# Editing a minibinder against a response regulator receiver protein

The target is a response regulator receiver protein from Nitrobacteraceae.

Target sequence: MPFSPPRIRILVVEDETFIRMDVVEMLIEAGFDVVEAVSADEGIRTLERDPDIRLMFTDIDMPGAMNGLKLAAAVRERWPPIRIIATSGQFKLQDGDLPPDARFFVKPCQPAQIIDAIRELTGGT

Starting binder: MTEEEREIERLADRIEEAGLDRLARRFREAFEIFKRYKRLARNGGSRTRKRAERFIRLFRQEVQRVAVFLKEFIKRYGVNGGRRLNAQ

Predicted structure:
């Protein structure tokens, strides 16, 4: 048994370099392992090769806004244990747009809100 | 507000005026982060300052690339080109 539990591994999907850099730094400082993807396609490939990812944090404002929503749906179907947090700056969601157990935040988000949500979604085990 | 920040803000306005609404919104989001990192570079310890300075340098390069892109976009499609392309 390890002396301390492994850090929770989070996939961050965000196409804008500077927004992604800021999110990644926030999560690393909060004690998470972070893997990055710049597109929905890269996110899928990353999940296919890394079984230790516990949560996906994704921006649904990526080019072709439905790509982020399609990503969330695909991840729920293919990797049911993975928890999902989605963010958007201008996107209103209707019921059913995200998987029912996904969390959604409208930007701007406070880092504490995001960190608390991740811990709630992953730390209840 | 510094002259650099004023110039970046004007660039954001021009992106929006060209009808490139997604680019403008994302650029403004990154600009707010840039301003926060400038404060960290002034007020932080050595590790925080080094991280902030890297972000600042990279974002300044991006501002230059976006300015060149916008100039070429307007030259090709006109001042309201983004709105015309979106309407098609």
């Amino acid at each position: 048994m390890p002396f301390s539990p492994p850090r929770i591994r989070i996939l961050v999907v965000e196409d804008e370099t500077f927004i992604r850099m800021d999110v990644v730094e926030m999560l690393i400082e909060a004690g998470f392992d972070v893997v990055e993807a710049v597109s929905a396609d890269e996110g899928i490939r990353t999940l296919e090769r890394d079984p230790d990812i516990r949560l996906m944090f994704t921006d649904i404002d990526m080019p072709g806004a439905m790509n982020g929503l399609k990503l969330a749906a695909a991840v729920r179907e293919r990797w049911p244990p993975i928890r999902i947090i989605a963010t958007s700056g201008q996107f209103k969601l209707q019921d059913g747009d995200l998987p029912p157990d996904a969390r959604f935040f409208v930007k701007p988000c406070q880092p504490a809100q995001i960190i608390d949500a991740i811990r709630e979604l992953t730390g209840g085990t | 507000m510094t002259e650099e920040e004023r110039e970046i803000e004007r660039l954001a306005d021009r992106i929006e005026e060209a009808g490139l609404d997604r680019l403008a919104r994302r650029f403004r989001e990154a600009f707010e982060i840039f301003k926060r990192y400038k404060r960290l570079a002034r007020n932080g310890g050595s590790r925080t300052r080094k991280r902030a300075e890297r972000f600042i340098r990279l974002f300044r390069q991006e501002v230059q690339r976006v300015a060149v892109f916008l100039k070429e976009f307007i030259k090709r499609y006109g001042v309201n080109g983004g709105r015309r392309l979106n309407a098609q």

All structures and outcomes described here are computed predictions, and none has been measured in an experiment.

## Tryptophan in place of Ile33

Does a candidate with tryptophan in place of Ile33 bind more tightly than the starting design? No, it is predicted to bind far less tightly. Ile33, on the binder's second helix, rests against target Ile19 and Asp22. With tryptophan no reliable complex emerges, perhaps because its rings do not fit. The starting binder remains the working design.

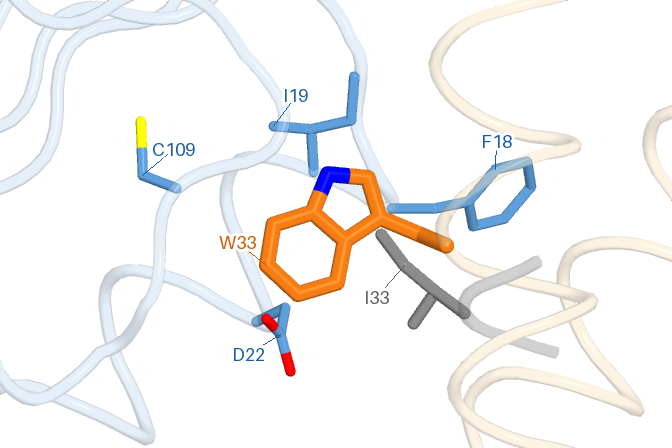
Tryptophan (orange) in place of Ile33 (gray), with target Phe18, Ile19, Asp22 and Cys109 in blue. Dashes in these pictures mark polar contacts in a single prediction; a bond that most other predictions lack is treated as absent in the text.

## Phenylalanine in place of Tyr37

With phenylalanine in place of Tyr37, would you call the binder stronger or weaker? Much weaker, by prediction. This second-helix tyrosine touches target Asp22 and hydrogen-bonds to it. Removing just its hydroxyl leaves the binder's placement uncertain, suggesting that the bond matters.

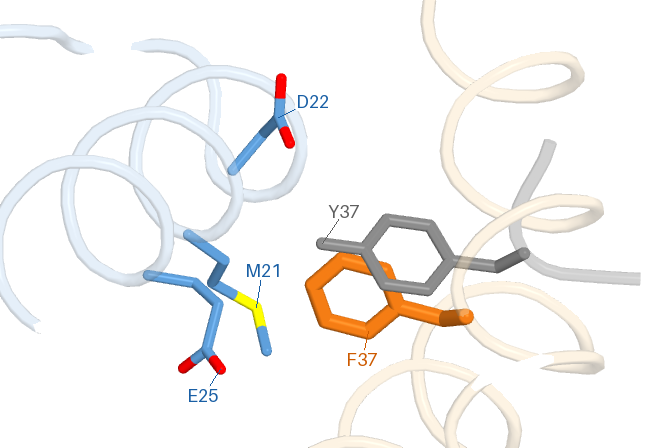
Phenylalanine in place of Tyr37, with target Met21, Asp22 and Glu25.

## Tryptophan in place of Phe55

Would tryptophan in place of Phe55 be a step backward? No, predicted binding more or less stands still. On the third helix, tryptophan keeps phenylalanine's contacts with target Phe18 and Met21 and adds a hydrogen bond to the Phe18 backbone. That brings no clear benefit, so Phe55 stays.

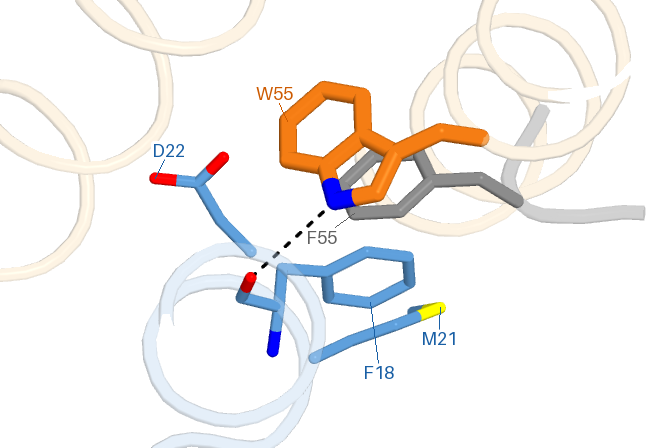
Tryptophan in place of Phe55, with target Phe18, Met21 and Asp22.

## Serine in place of Phe55

What would you expect serine in place of Phe55 to do to binding? Probably weaken it greatly, according to the prediction. Small, polar serine only grazes target Phe18 and loses Met21. Binder Leu58 and Glu62 also leave Phe18, while Ala30 and Ile33 reach it. The rearrangement apparently cannot replace the ring's hydrophobic packing.

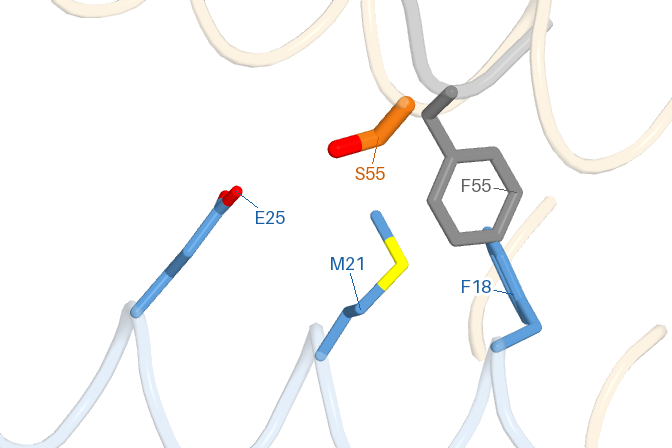
Serine in place of Phe55, with target Phe18, Met21 and Glu25.

## Tyrosine in place of Ile33

Does the candidate with tyrosine in place of Ile33 lose affinity? Yes, much of its predicted affinity is lost. Isoleucine's fit against target Ile19 and Asp22 gives way to an uncertain complex. As with tryptophan, an aromatic ring may be an awkward shape here.

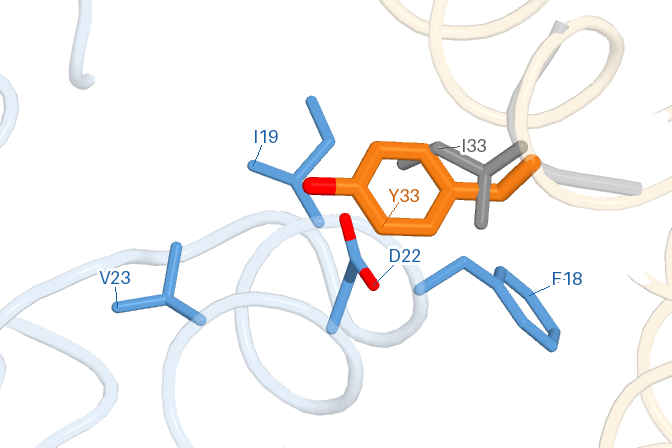
Tyrosine in place of Ile33, overlaid on the earlier pose with target Phe18, Ile19, Asp22 and Val23.

## Lysine in place of Ile33

Does lysine in place of Ile33 reduce affinity? Yes, computed affinity falls sharply. Lysine could in principle pair with target Asp22, yet no dependable arrangement appears. Together with the aromatic edits, this suggests that the spot beside target Ile19 prefers a compact, nonpolar side chain.

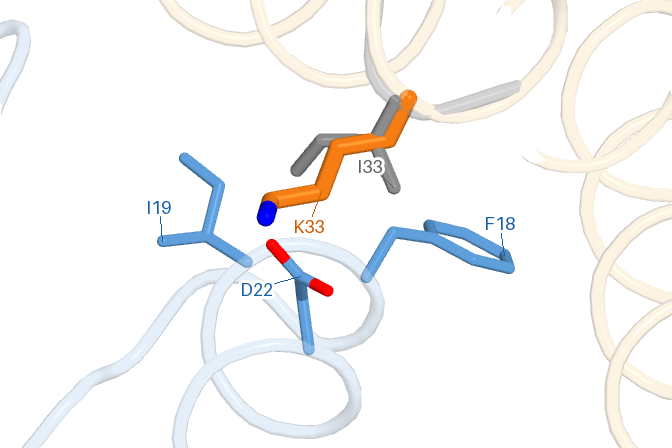
Lysine in place of Ile33, overlaid on the earlier pose with target Phe18, Ile19 and Asp22.

## Aspartate in place of Glu29

Does aspartate in place of the binder's Glu29 give tighter binding? No, modelled binding is far looser. This second-helix glutamate lies against target Ile19, which the shorter aspartate scarcely reaches. Binder Arg22 also loses its hydrogen bond to the target's Asp61 backbone, and binder Arg26 its salt bridge to Asp59. With charge unchanged, reach seems to be what counts.

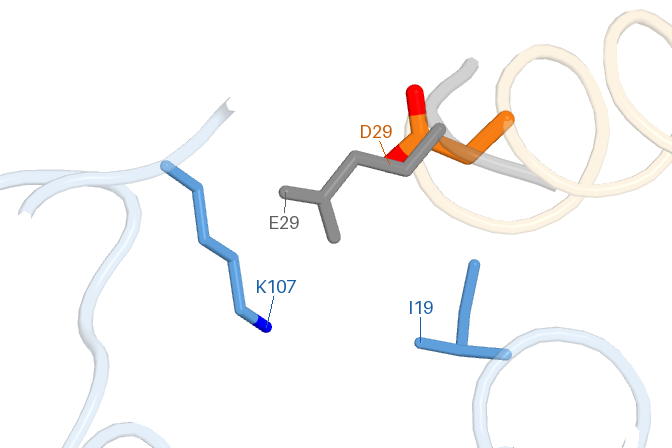
Aspartate in place of binder Glu29, with target Ile19 and Lys107.

## Tryptophan in place of Leu58

Would tryptophan in place of Leu58 make a stronger or weaker binder? A much weaker one is predicted. From the third helix, leucine nestles against target Phe18 and Met21. The candidate cannot be placed reliably, possibly because tryptophan crowds this hydrophobic patch.

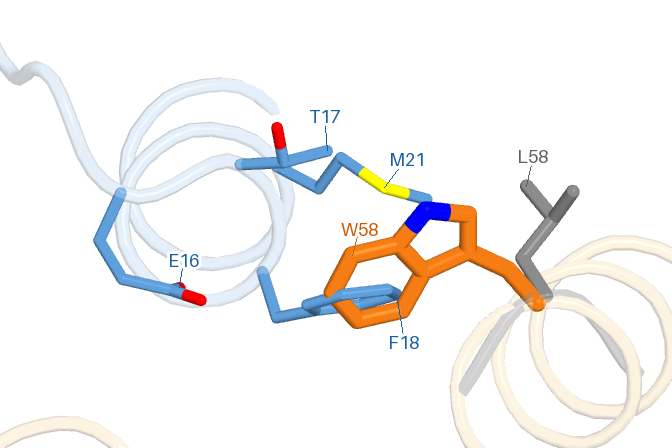
Tryptophan in place of Leu58, overlaid on the earlier pose with target Glu16, Thr17, Phe18 and Met21.

## Asparagine in place of Arg22

Would asparagine in place of Arg22 set the binder back? Yes, predicted binding worsens. This second-helix arginine forms a salt bridge with target Asp15, hydrogen-bonds to the Asp61 backbone and leans on Met62 and Pro63. Short, neutral asparagine holds none of these, and a new contact between binder Ala30 and target Phe18 apparently does not compensate.

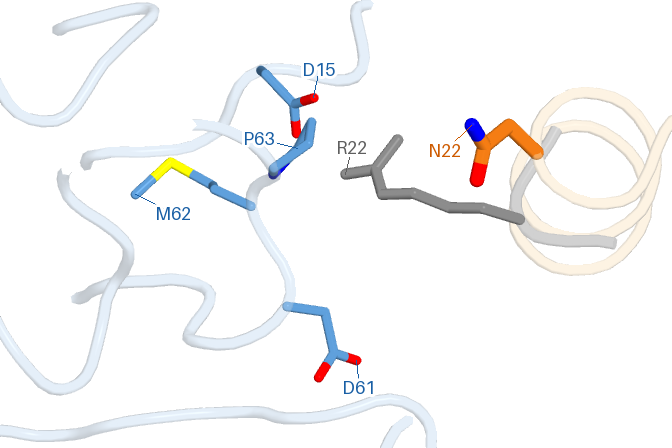
Asparagine in place of Arg22, with target Asp15, Asp61, Met62 and Pro63.

## Threonine in place of Arg36

What, if anything, should threonine in place of Arg36 do to binding? It is expected to weaken it severely. Arg36, on the second helix, forms a salt bridge with target Asp22. Threonine lacks the charge and length for that, which may explain why no convincing complex results.

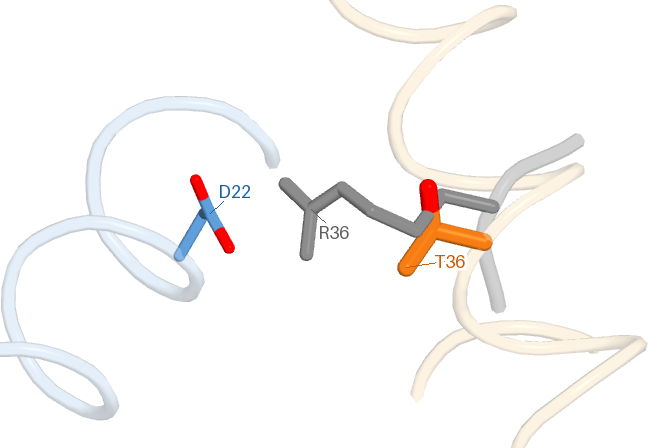
Threonine in place of Arg36, with target Asp22.

## Aspartate in place of Arg22

Does the candidate with aspartate in place of Arg22 lose affinity? Yes, predicted affinity drops. Aspartate gives up arginine's hold on target Asp15, Asp61, Met62 and Pro63. Neutral asparagine fares similarly, so losing arginine probably matters more than adding a negative charge.

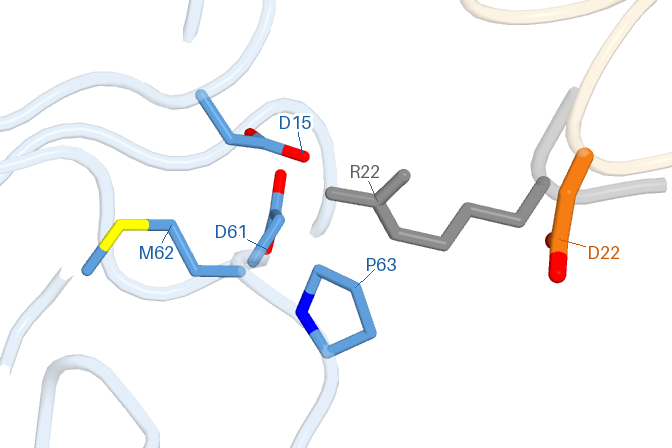
Aspartate in place of Arg22, with target Asp15, Asp61, Met62 and Pro63.

## Lysine in place of Glu16

Does lysine in place of the binder's Glu16 reduce affinity? No, computed affinity seems steady. Neither residue at this first-helix position makes lasting contact with the target, which probably explains why reversing the charge matters so little. The working design is still the starting binder.

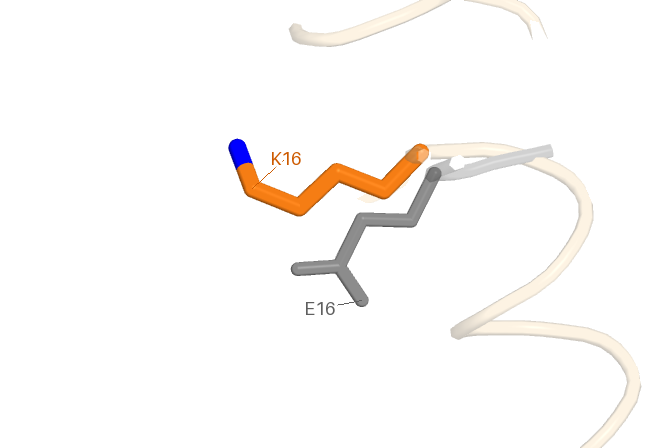
Lysine in place of binder Glu16, with no target residue near enough to draw.

## Phenylalanine in place of Arg54

Does the candidate with phenylalanine in place of Arg54 bind more tightly than the working design? Yes, it is predicted to. On the third helix, arginine merely brushes target Met21, whereas phenylalanine settles against it, plausibly a better match for that nonpolar side chain. Binder Ala30 and Ile33 now meet target Phe18, though Glu62 leaves it, and binder Glu29 reaches target Lys107. This candidate becomes the working design.

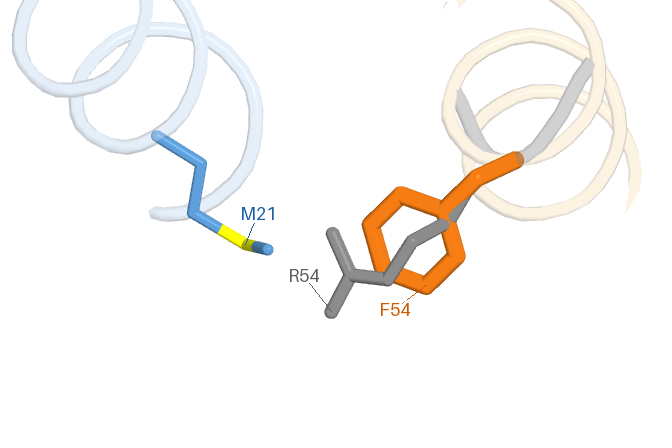
Phenylalanine in place of Arg54 beside target Met21, with the old binder overlaid on the new pose.

## Aspartate in place of Glu62

With aspartate in place of Glu62, is the binder stronger or weaker? Far weaker in the prediction, with no trustworthy placement. In the working design, this third-helix glutamate merely sits near the like-charged target Glu16, so the contacts do not explain the loss.

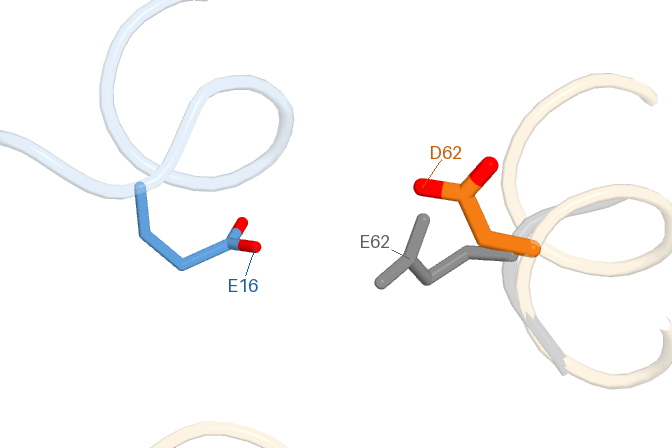
Aspartate in place of Glu62, overlaid on the earlier pose with target Glu16.

## Tyrosine in place of Phe55

Would tyrosine in place of Phe55 be a step backward? Yes, modelled binding worsens greatly. In the working design, Phe55 now touches target Asp22 and Glu25 as well as Phe18 and Met21. Tyrosine keeps only the latter pair, suggesting that its hydroxyl is hard to accommodate. Elsewhere, binder Arg25 trades a hydrogen bond to target Gln90 for a salt bridge with Asp61.

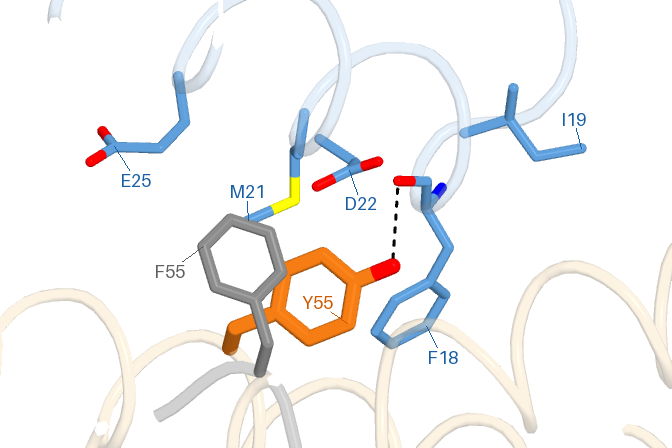
Tyrosine in place of Phe55, with target Phe18, Ile19, Met21, Asp22 and Glu25.

## Tryptophan in place of Phe55, beside Phe54

What would you expect from tryptophan in place of Phe55 now that the binder carries Phe54? Much weaker binding is predicted. Phenylalanine's snug contact with the target helix gives way to an unreliable complex. The same edit is neutral beside Arg54, so the interface with Phe54 may leave less room for a larger ring. Phe55 stays.

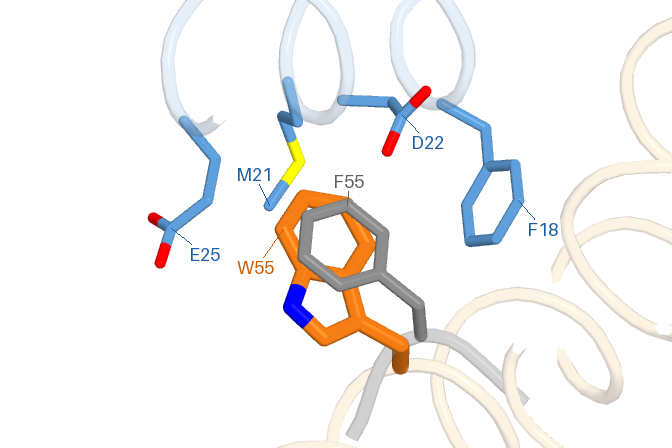
Tryptophan in place of Phe55, with target Phe18, Met21, Asp22 and Glu25.

## Lysine in place of Arg26

Does the candidate with lysine in place of Arg26 lose affinity? No, it gains predicted affinity. On the second helix, lysine keeps arginine's salt bridges with target Glu14, Asp15 and Asp59, its contact with Glu16 and its closeness to the like-charged Lys107. Binder Arg22 and Arg25 gain salt bridges with target Asp61, while Arg25 loses its hydrogen bond to Gln90. Lysine's smaller tip may let these neighbours settle better. The edit is kept.

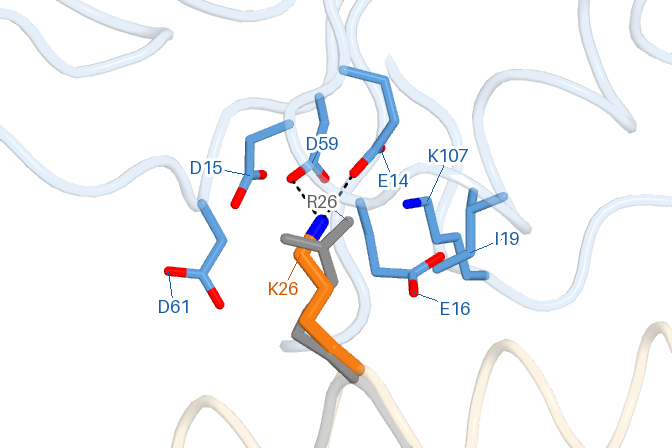
Lysine in place of Arg26, with target Glu14, Asp15, Glu16, Asp59, Asp61 and Lys107.

## What this target wants from a binder

The best design carries phenylalanine in place of Arg54 and lysine in place of Arg26. It is predicted to bind far better than the starting binder, with a confidently modelled interface.

Final binder: MTEEEREIERLADRIEEAGLDRLARKFREAFEIFKRYKRLARNGGSRTRKRAEFFIRLFRQEVQRVAVFLKEFIKRYGVNGGRRLNAQ

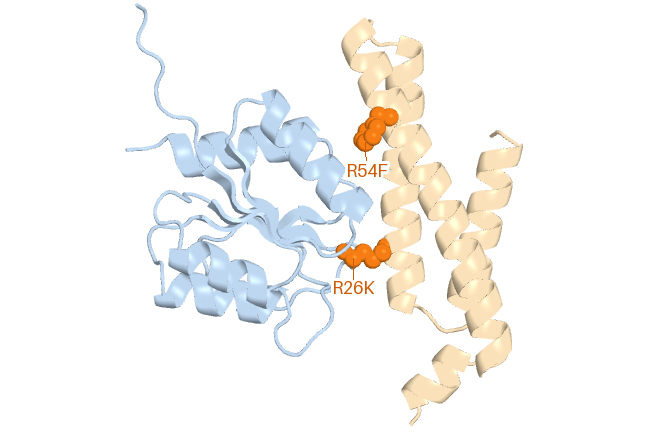
The final complex, with the target pale blue, the binder pale orange and the edited side chains as orange spheres.

The predictions favor positive side chains facing the target's acidic cluster of Glu14, Asp15, Asp59 and Asp61: arginine at binder position 22 and lysine at 26. Along the same binder helix, they favor glutamate's reach at 29 and compact isoleucine at 33, with Arg36 and the Tyr37 hydroxyl holding target Asp22.

Around target Phe18 and Met21, they favor close-fitting hydrophobic residues: binder Phe54, Phe55 and Leu58. Binder Glu62 is best kept, for unclear reasons. Binder Arg25, Ala30, Arg51 and Phe59 also contact the target, but alternatives to them are untested.

The edits to avoid are aromatics or lysine at 33, tryptophan at 58, phenylalanine at 37 and shorter side chains at 22, 29, 36 or 62. At 55, the predictions disfavor serine and, with Phe54 present, both tyrosine and tryptophan.